Student: A glutamate sits amid hydrophobic side chains on our target, a peptidase A2 domain-containing protein from candidate-phyla bacteria.

The target sequence is: MQYAKFPFTSIGKTYLGTISRPYALIEIGSKHISYWIPAEAIVDTGADYTLFPRNYADLLNVNLNIECKPDTTLGVGGSETIYLCKNLVKIKIGQWQKIVPVGFLERNDVPLLLGRLGCLEVFRLLFNNQITYFDGEK

The starting nanobody is: QVQLQESGGGLVQAGGSLRLSCAASGNSFSAQSYGWYRQAPGKEREFVAAIFLGGTIKYADSVKGRFTISRDNAKNTVYLQMNSLKPEDTAVYYCASDNGRYWGQGTQVTVSS

How do they meet?

Tutor: Every structure and binding change here is a computational prediction, not an observation. Numbering runs sequentially along each chain, without an antibody scheme. That glutamate, target Glu40, hydrogen-bonds to binder Ser33 in CDR1 and the backbone of Leu53 in CDR2. The binder's CDR3 reaches target Asn55 and Tyr56.

Student: Could F52Y, L53F and Y102N cost the binder some grip?

Tutor: Yes, the predicted grip loosens sharply. Binder Phe52 originally rests against target Leu25, Pro38, Ala39 and Glu40, and Leu53 against target Thr9, Tyr23 and Glu40. Larger side chains may crowd this patch, but the variant has no reliable pose to inspect.

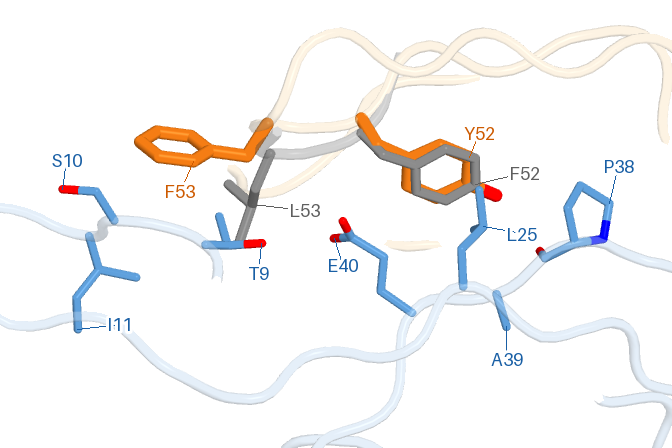
F52Y and L53F near target Thr9, Leu25 and Glu40, with old side chains gray, new ones orange and target residues blue. Here and below, any dashes link polar atoms that lie close in one sampled model; the text goes by what most predictions agree on, which may be fewer bonds.

Student: Would F52V, G100E and Y102S be a gain or a loss?

Tutor: A large predicted loss, with no trustworthy placement. Valine may cover too little of the surface under binder Phe52, though the two CDR3 substitutions could also be responsible.

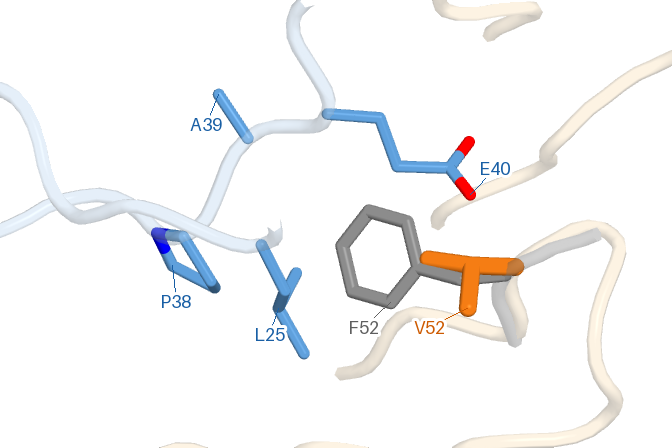
F52V, laid onto the earlier pose, beside target Leu25, Pro38, Ala39 and Glu40.

Student: With A31R and S33K, does the binder become less sticky?

Tutor: No, it is predicted to become stickier, and this becomes the baseline. In CDR1, Arg31 finds no steady partner and Lys33 loses the hydrogen bond to target Glu40. The benefit may be indirect: framework Glu44 gains hydrogen bonds to target Ser34, and framework Arg45 a salt bridge to target Asp58.

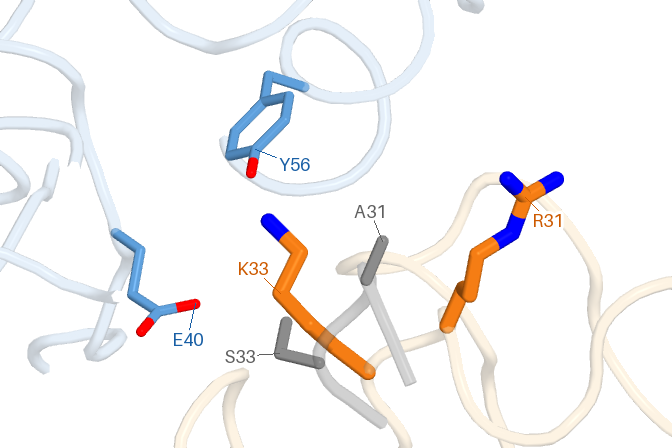
S33K and A31R with target Glu40 and Tyr56.

Student: What follows from N99W and R101E?

Tutor: Decline, predicted to be steep. The substitutions remove binder Asn99, which hydrogen-bonds to target Pro38, Asn55 and Tyr56, and put a negative charge where Arg101 meets target Asp109. Without a dependable pose, the cause stays open.

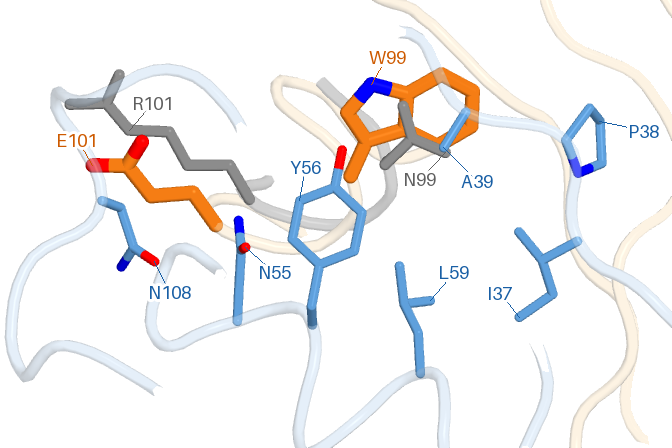
N99W and R101E near target Pro38, Tyr56 and Asn108.

Student: How do K33S, N99W and G100L look for binding?

Tutor: Promising: predicted binding improves, and all three enter the baseline. The pose shifts, and binder Ser33 regains target Glu40. Binder Trp99 nestles against target Tyr23, Ile42, Pro111 and Leu112, hydrogen-bonding to the Glu40 backbone. Where glycine only grazed target Asn55, binder Leu100 lies against Asn55, Tyr56 and Leu59. Burying hydrophobic surface plausibly helps, but the credit belongs to the set.

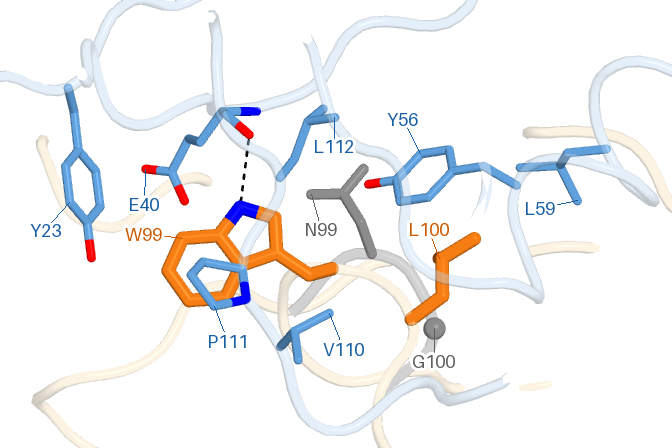
N99W and G100L, the old binder laid onto the new pose, with target Tyr23, Tyr56, Leu59 and Pro111.

Student: Could F52H, L53R and R101H weaken the hold?

Tutor: Yes, the modelled hold weakens greatly, and no convincing pose emerges. Binder Phe52 and Leu53 both become more polar, which may suit the patch around target Leu25 poorly. Binder Arg101, which touches target Asp109, is replaced too.

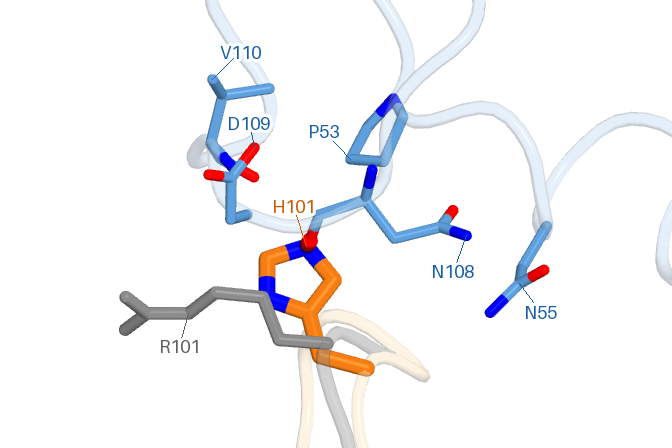
R101H near target Asn108 and Asp109.

Student: Would R31S, Q32P and W99N help or hurt?

Tutor: They hurt predicted binding. Binder Arg31 by now hydrogen-bonds to the backbone of target Ile11, and serine loses that link. Binder Asn99 bonds to target Glu40 and Tyr56 but gives up tryptophan's hydrophobic contacts. Either loss could matter; position 32 has no steady contact before or after.

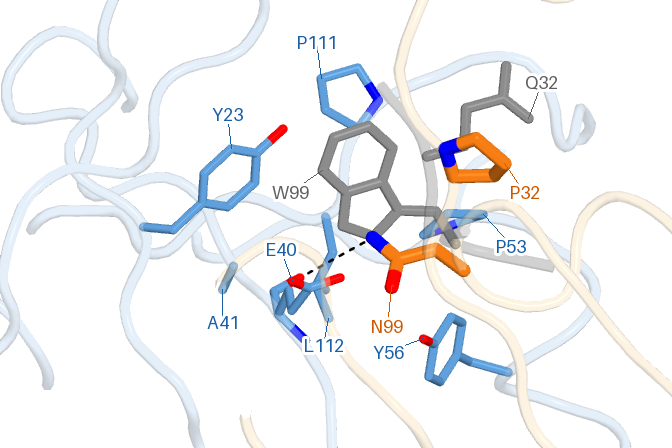
W99N and Q32P with target Tyr23, Glu40 and Tyr56.

Student: Is the binder less sticky with L53H, K58V and L100S?

Tutor: Yes, far less in the prediction, with no credible pose. In the baseline, these positions touch target Thr9, Pro38 and Leu59 respectively, so losing nonpolar contact is one possible cause.

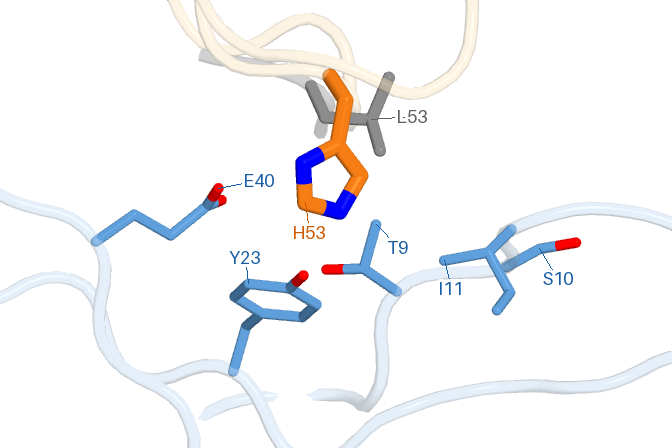
L53H near target Thr9, Tyr23 and Glu40.

Student: Give me a verdict on the effect of G54N, W99Y and R101E.

Tutor: None, or nearly none, as computed, so the baseline stays. Binder Tyr99 still meets target Pro111 and Leu112, suggesting that another aromatic ring can serve. Binder Asn54 only brushes target Thr9, and Glu101 lies against target Asp109 despite their like charges.

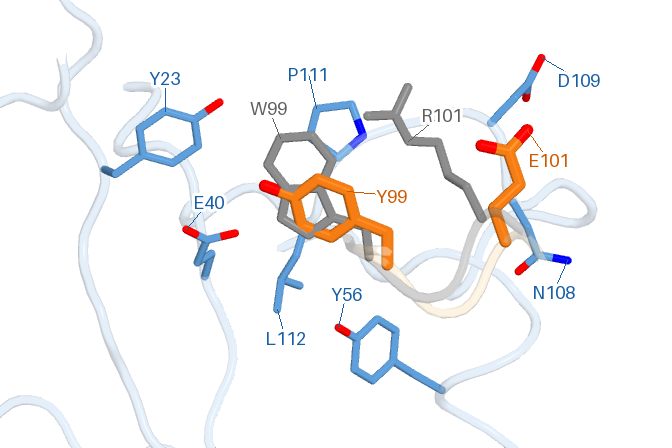
W99Y and R101E near target Asp109, Pro111 and Leu112.

Student: What is the outlook for K58R and W99G?

Tutor: Unremarkable: predicted binding is about unchanged, and neither is kept. Binder Arg58 meets target Pro38 as lysine does, while Gly99 gives up the ring's contacts. Binder Leu53 gains target Tyr23 and Glu40, perhaps compensating. Tryptophan seems less essential than its contacts suggest.

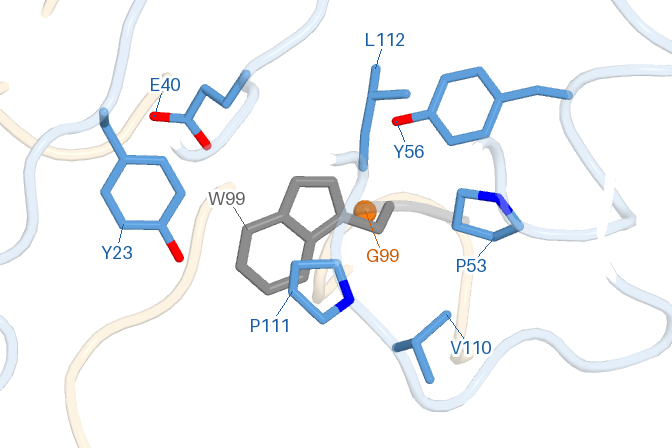
W99G near target Tyr23, Tyr56 and Pro111.

Student: Might F52P and L100S loosen the grip?

Tutor: Yes, severely, in a prediction that yields no settled pose. Proline removes the ring lying on target Leu25 and Pro38 and may distort CDR2, while serine offers little to target Tyr56 and Leu59. Their effects cannot be separated.

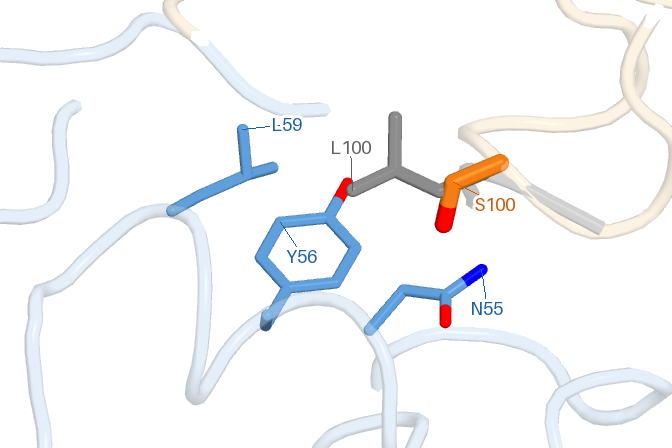
L100S beside target Asn55, Tyr56 and Leu59.

Student: Are W99G and L100G together a gain or a loss?

Tutor: A heavy computed loss. Binder Gly100 keeps the backbone hydrogen bond to target Asn55 but loses leucine's packing against Asn55, Tyr56 and Leu59. Since W99G is tolerated alongside K58R, this step points toward the leucine, although adjacent glycines may also make the loop too flexible.

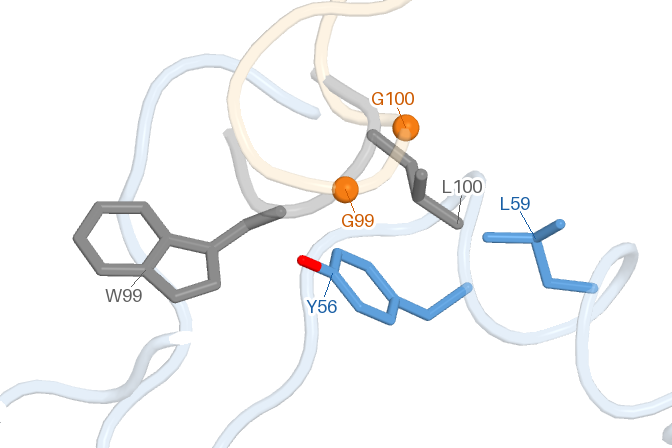
W99G and L100G, the old binder laid onto the new pose, with target Tyr56 and Leu59.

Student: Do D98Y, L100W and R101H reduce stickiness?

Tutor: Yes, expected stickiness falls a long way. Binder Tyr98 gains target Pro38 and Ala39, but Trp100 meets target Asn108 instead of leucine's partners, and His101 loses target Asp109. Tryptophan may be too bulky for leucine's place.

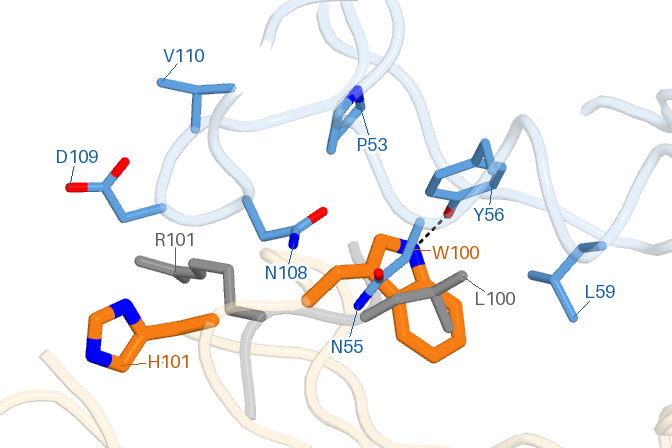
L100W and R101H near target Tyr56, Leu59 and Asn108.

Student: Sum up R31S, G54N and W99L.

Tutor: Decline, by the prediction. Binder Leu99 retains only target Pro111, Asn54 makes glancing contacts, and Ser31 loses target Ile11. Both steps containing R31S fare worse, while position 99 can tolerate change, hinting that the arginine matters.

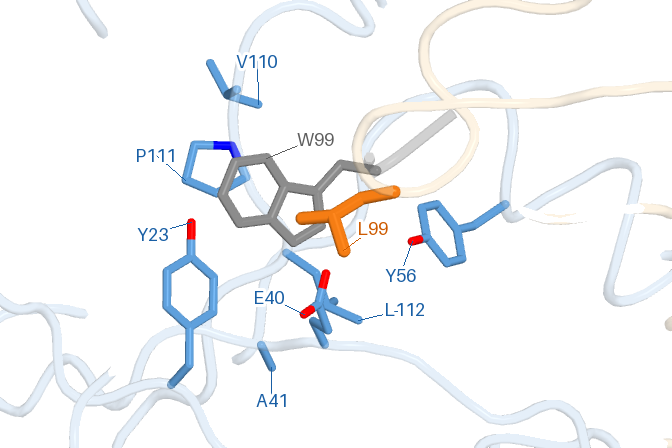
W99L near target Tyr23, Pro111 and Leu112.

Student: How does G54R look?

Tutor: Promising: computed binding improves, and it joins the baseline. Glycine has no steady contact, whereas Arg54 in CDR2 lies along target Pro7 and Thr9 and hydrogen-bonds to the Phe8 backbone. Binder Leu53 also gains target Tyr23 and Glu40. This lone substitution earns the credit, probably because arginine combines reach with a hydrogen-bonding tip.

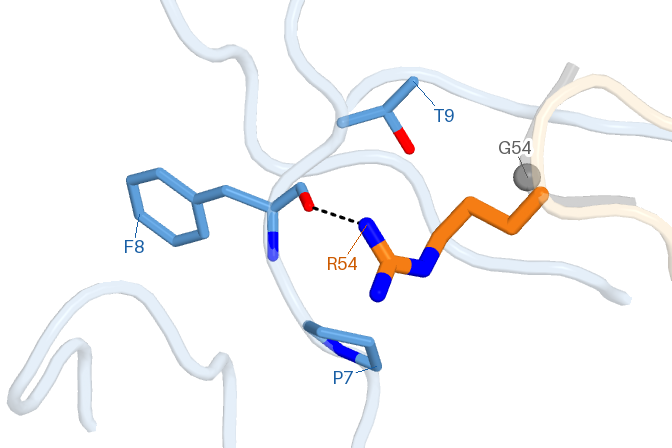
G54R beside target Pro7, Phe8 and Thr9.

Student: Could S33T and T56W cost some grip?

Tutor: Yes, the predicted grip slackens greatly. Binder Thr33 keeps the bond to target Glu40, and Trp56 keeps target Leu25 while adding Phe6. Binder Arg31 loses target Ile11, but the contacts do not readily explain so large a drop.

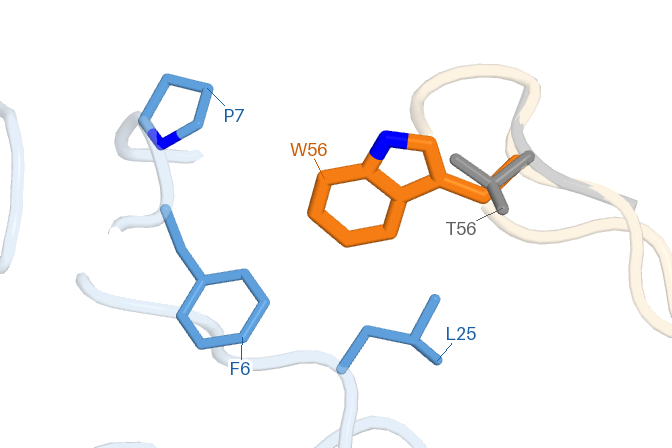
T56W near target Phe6, Pro7 and Leu25.

Student: Would Q32E, R54N and R101E be a gain or a loss?

Tutor: Neither, as modelled, so the baseline stands. Binder Glu32 has no steady contact, Glu101 keeps target Asn108 and Asp109, and Asn54 merely skims target Thr9. The contacts leave unexplained why losing Arg54 costs so little here.

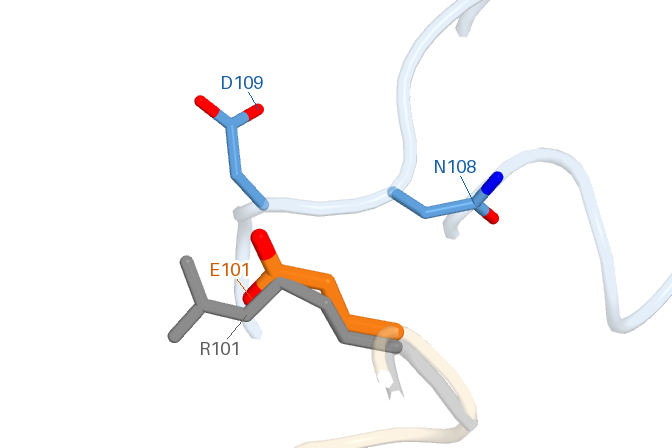
R101E beside target Asn108 and Asp109.

Student: Which design comes out best?

Tutor: The one carrying A31R, G54R, N99W and G100L, predicted to bind far better than the start, with a confidently modelled interface.

Its sequence is: QVQLQESGGGLVQAGGSLRLSCAASGNSFSRQSYGWYRQAPGKEREFVAAIFLRGTIKYADSVKGRFTISRDNAKNTVYLQMNSLKPEDTAVYYCASDWLRYWGQGTQVTVSS

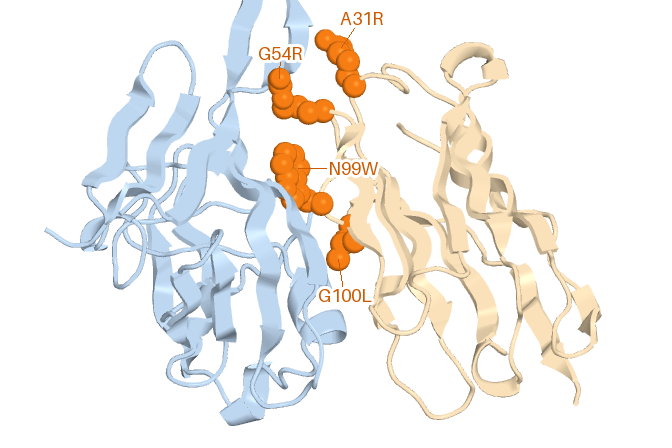
The final complex, with the target pale blue, the binder pale orange and side chains that differ from the start as orange spheres.

Student: What does this target want from a binder?

Tutor: The predictions favor hydrophobic contact bordered by hydrogen bonds. In CDR3, they favor leucine at 100 against target Tyr56 and Leu59. Tryptophan at 99 reaches target Pro111 and Leu112, though tyrosine and even glycine pass in some combinations.

In CDR2, they favor keeping Phe52 and Leu53 around target Glu40, which also accepts a hydrogen bond from binder Ser33. Arginines at binder positions 31 and 54 reach the target backbone at Ile11 and Phe8, while position 101 need not be positive.

They disfavor replacing binder Phe52 or Leu53, shrinking Leu100 to serine or glycine, enlarging it to tryptophan, and pairing S33T with T56W. Each of those warnings comes from combined substitutions, so blame on any single residue remains an inference.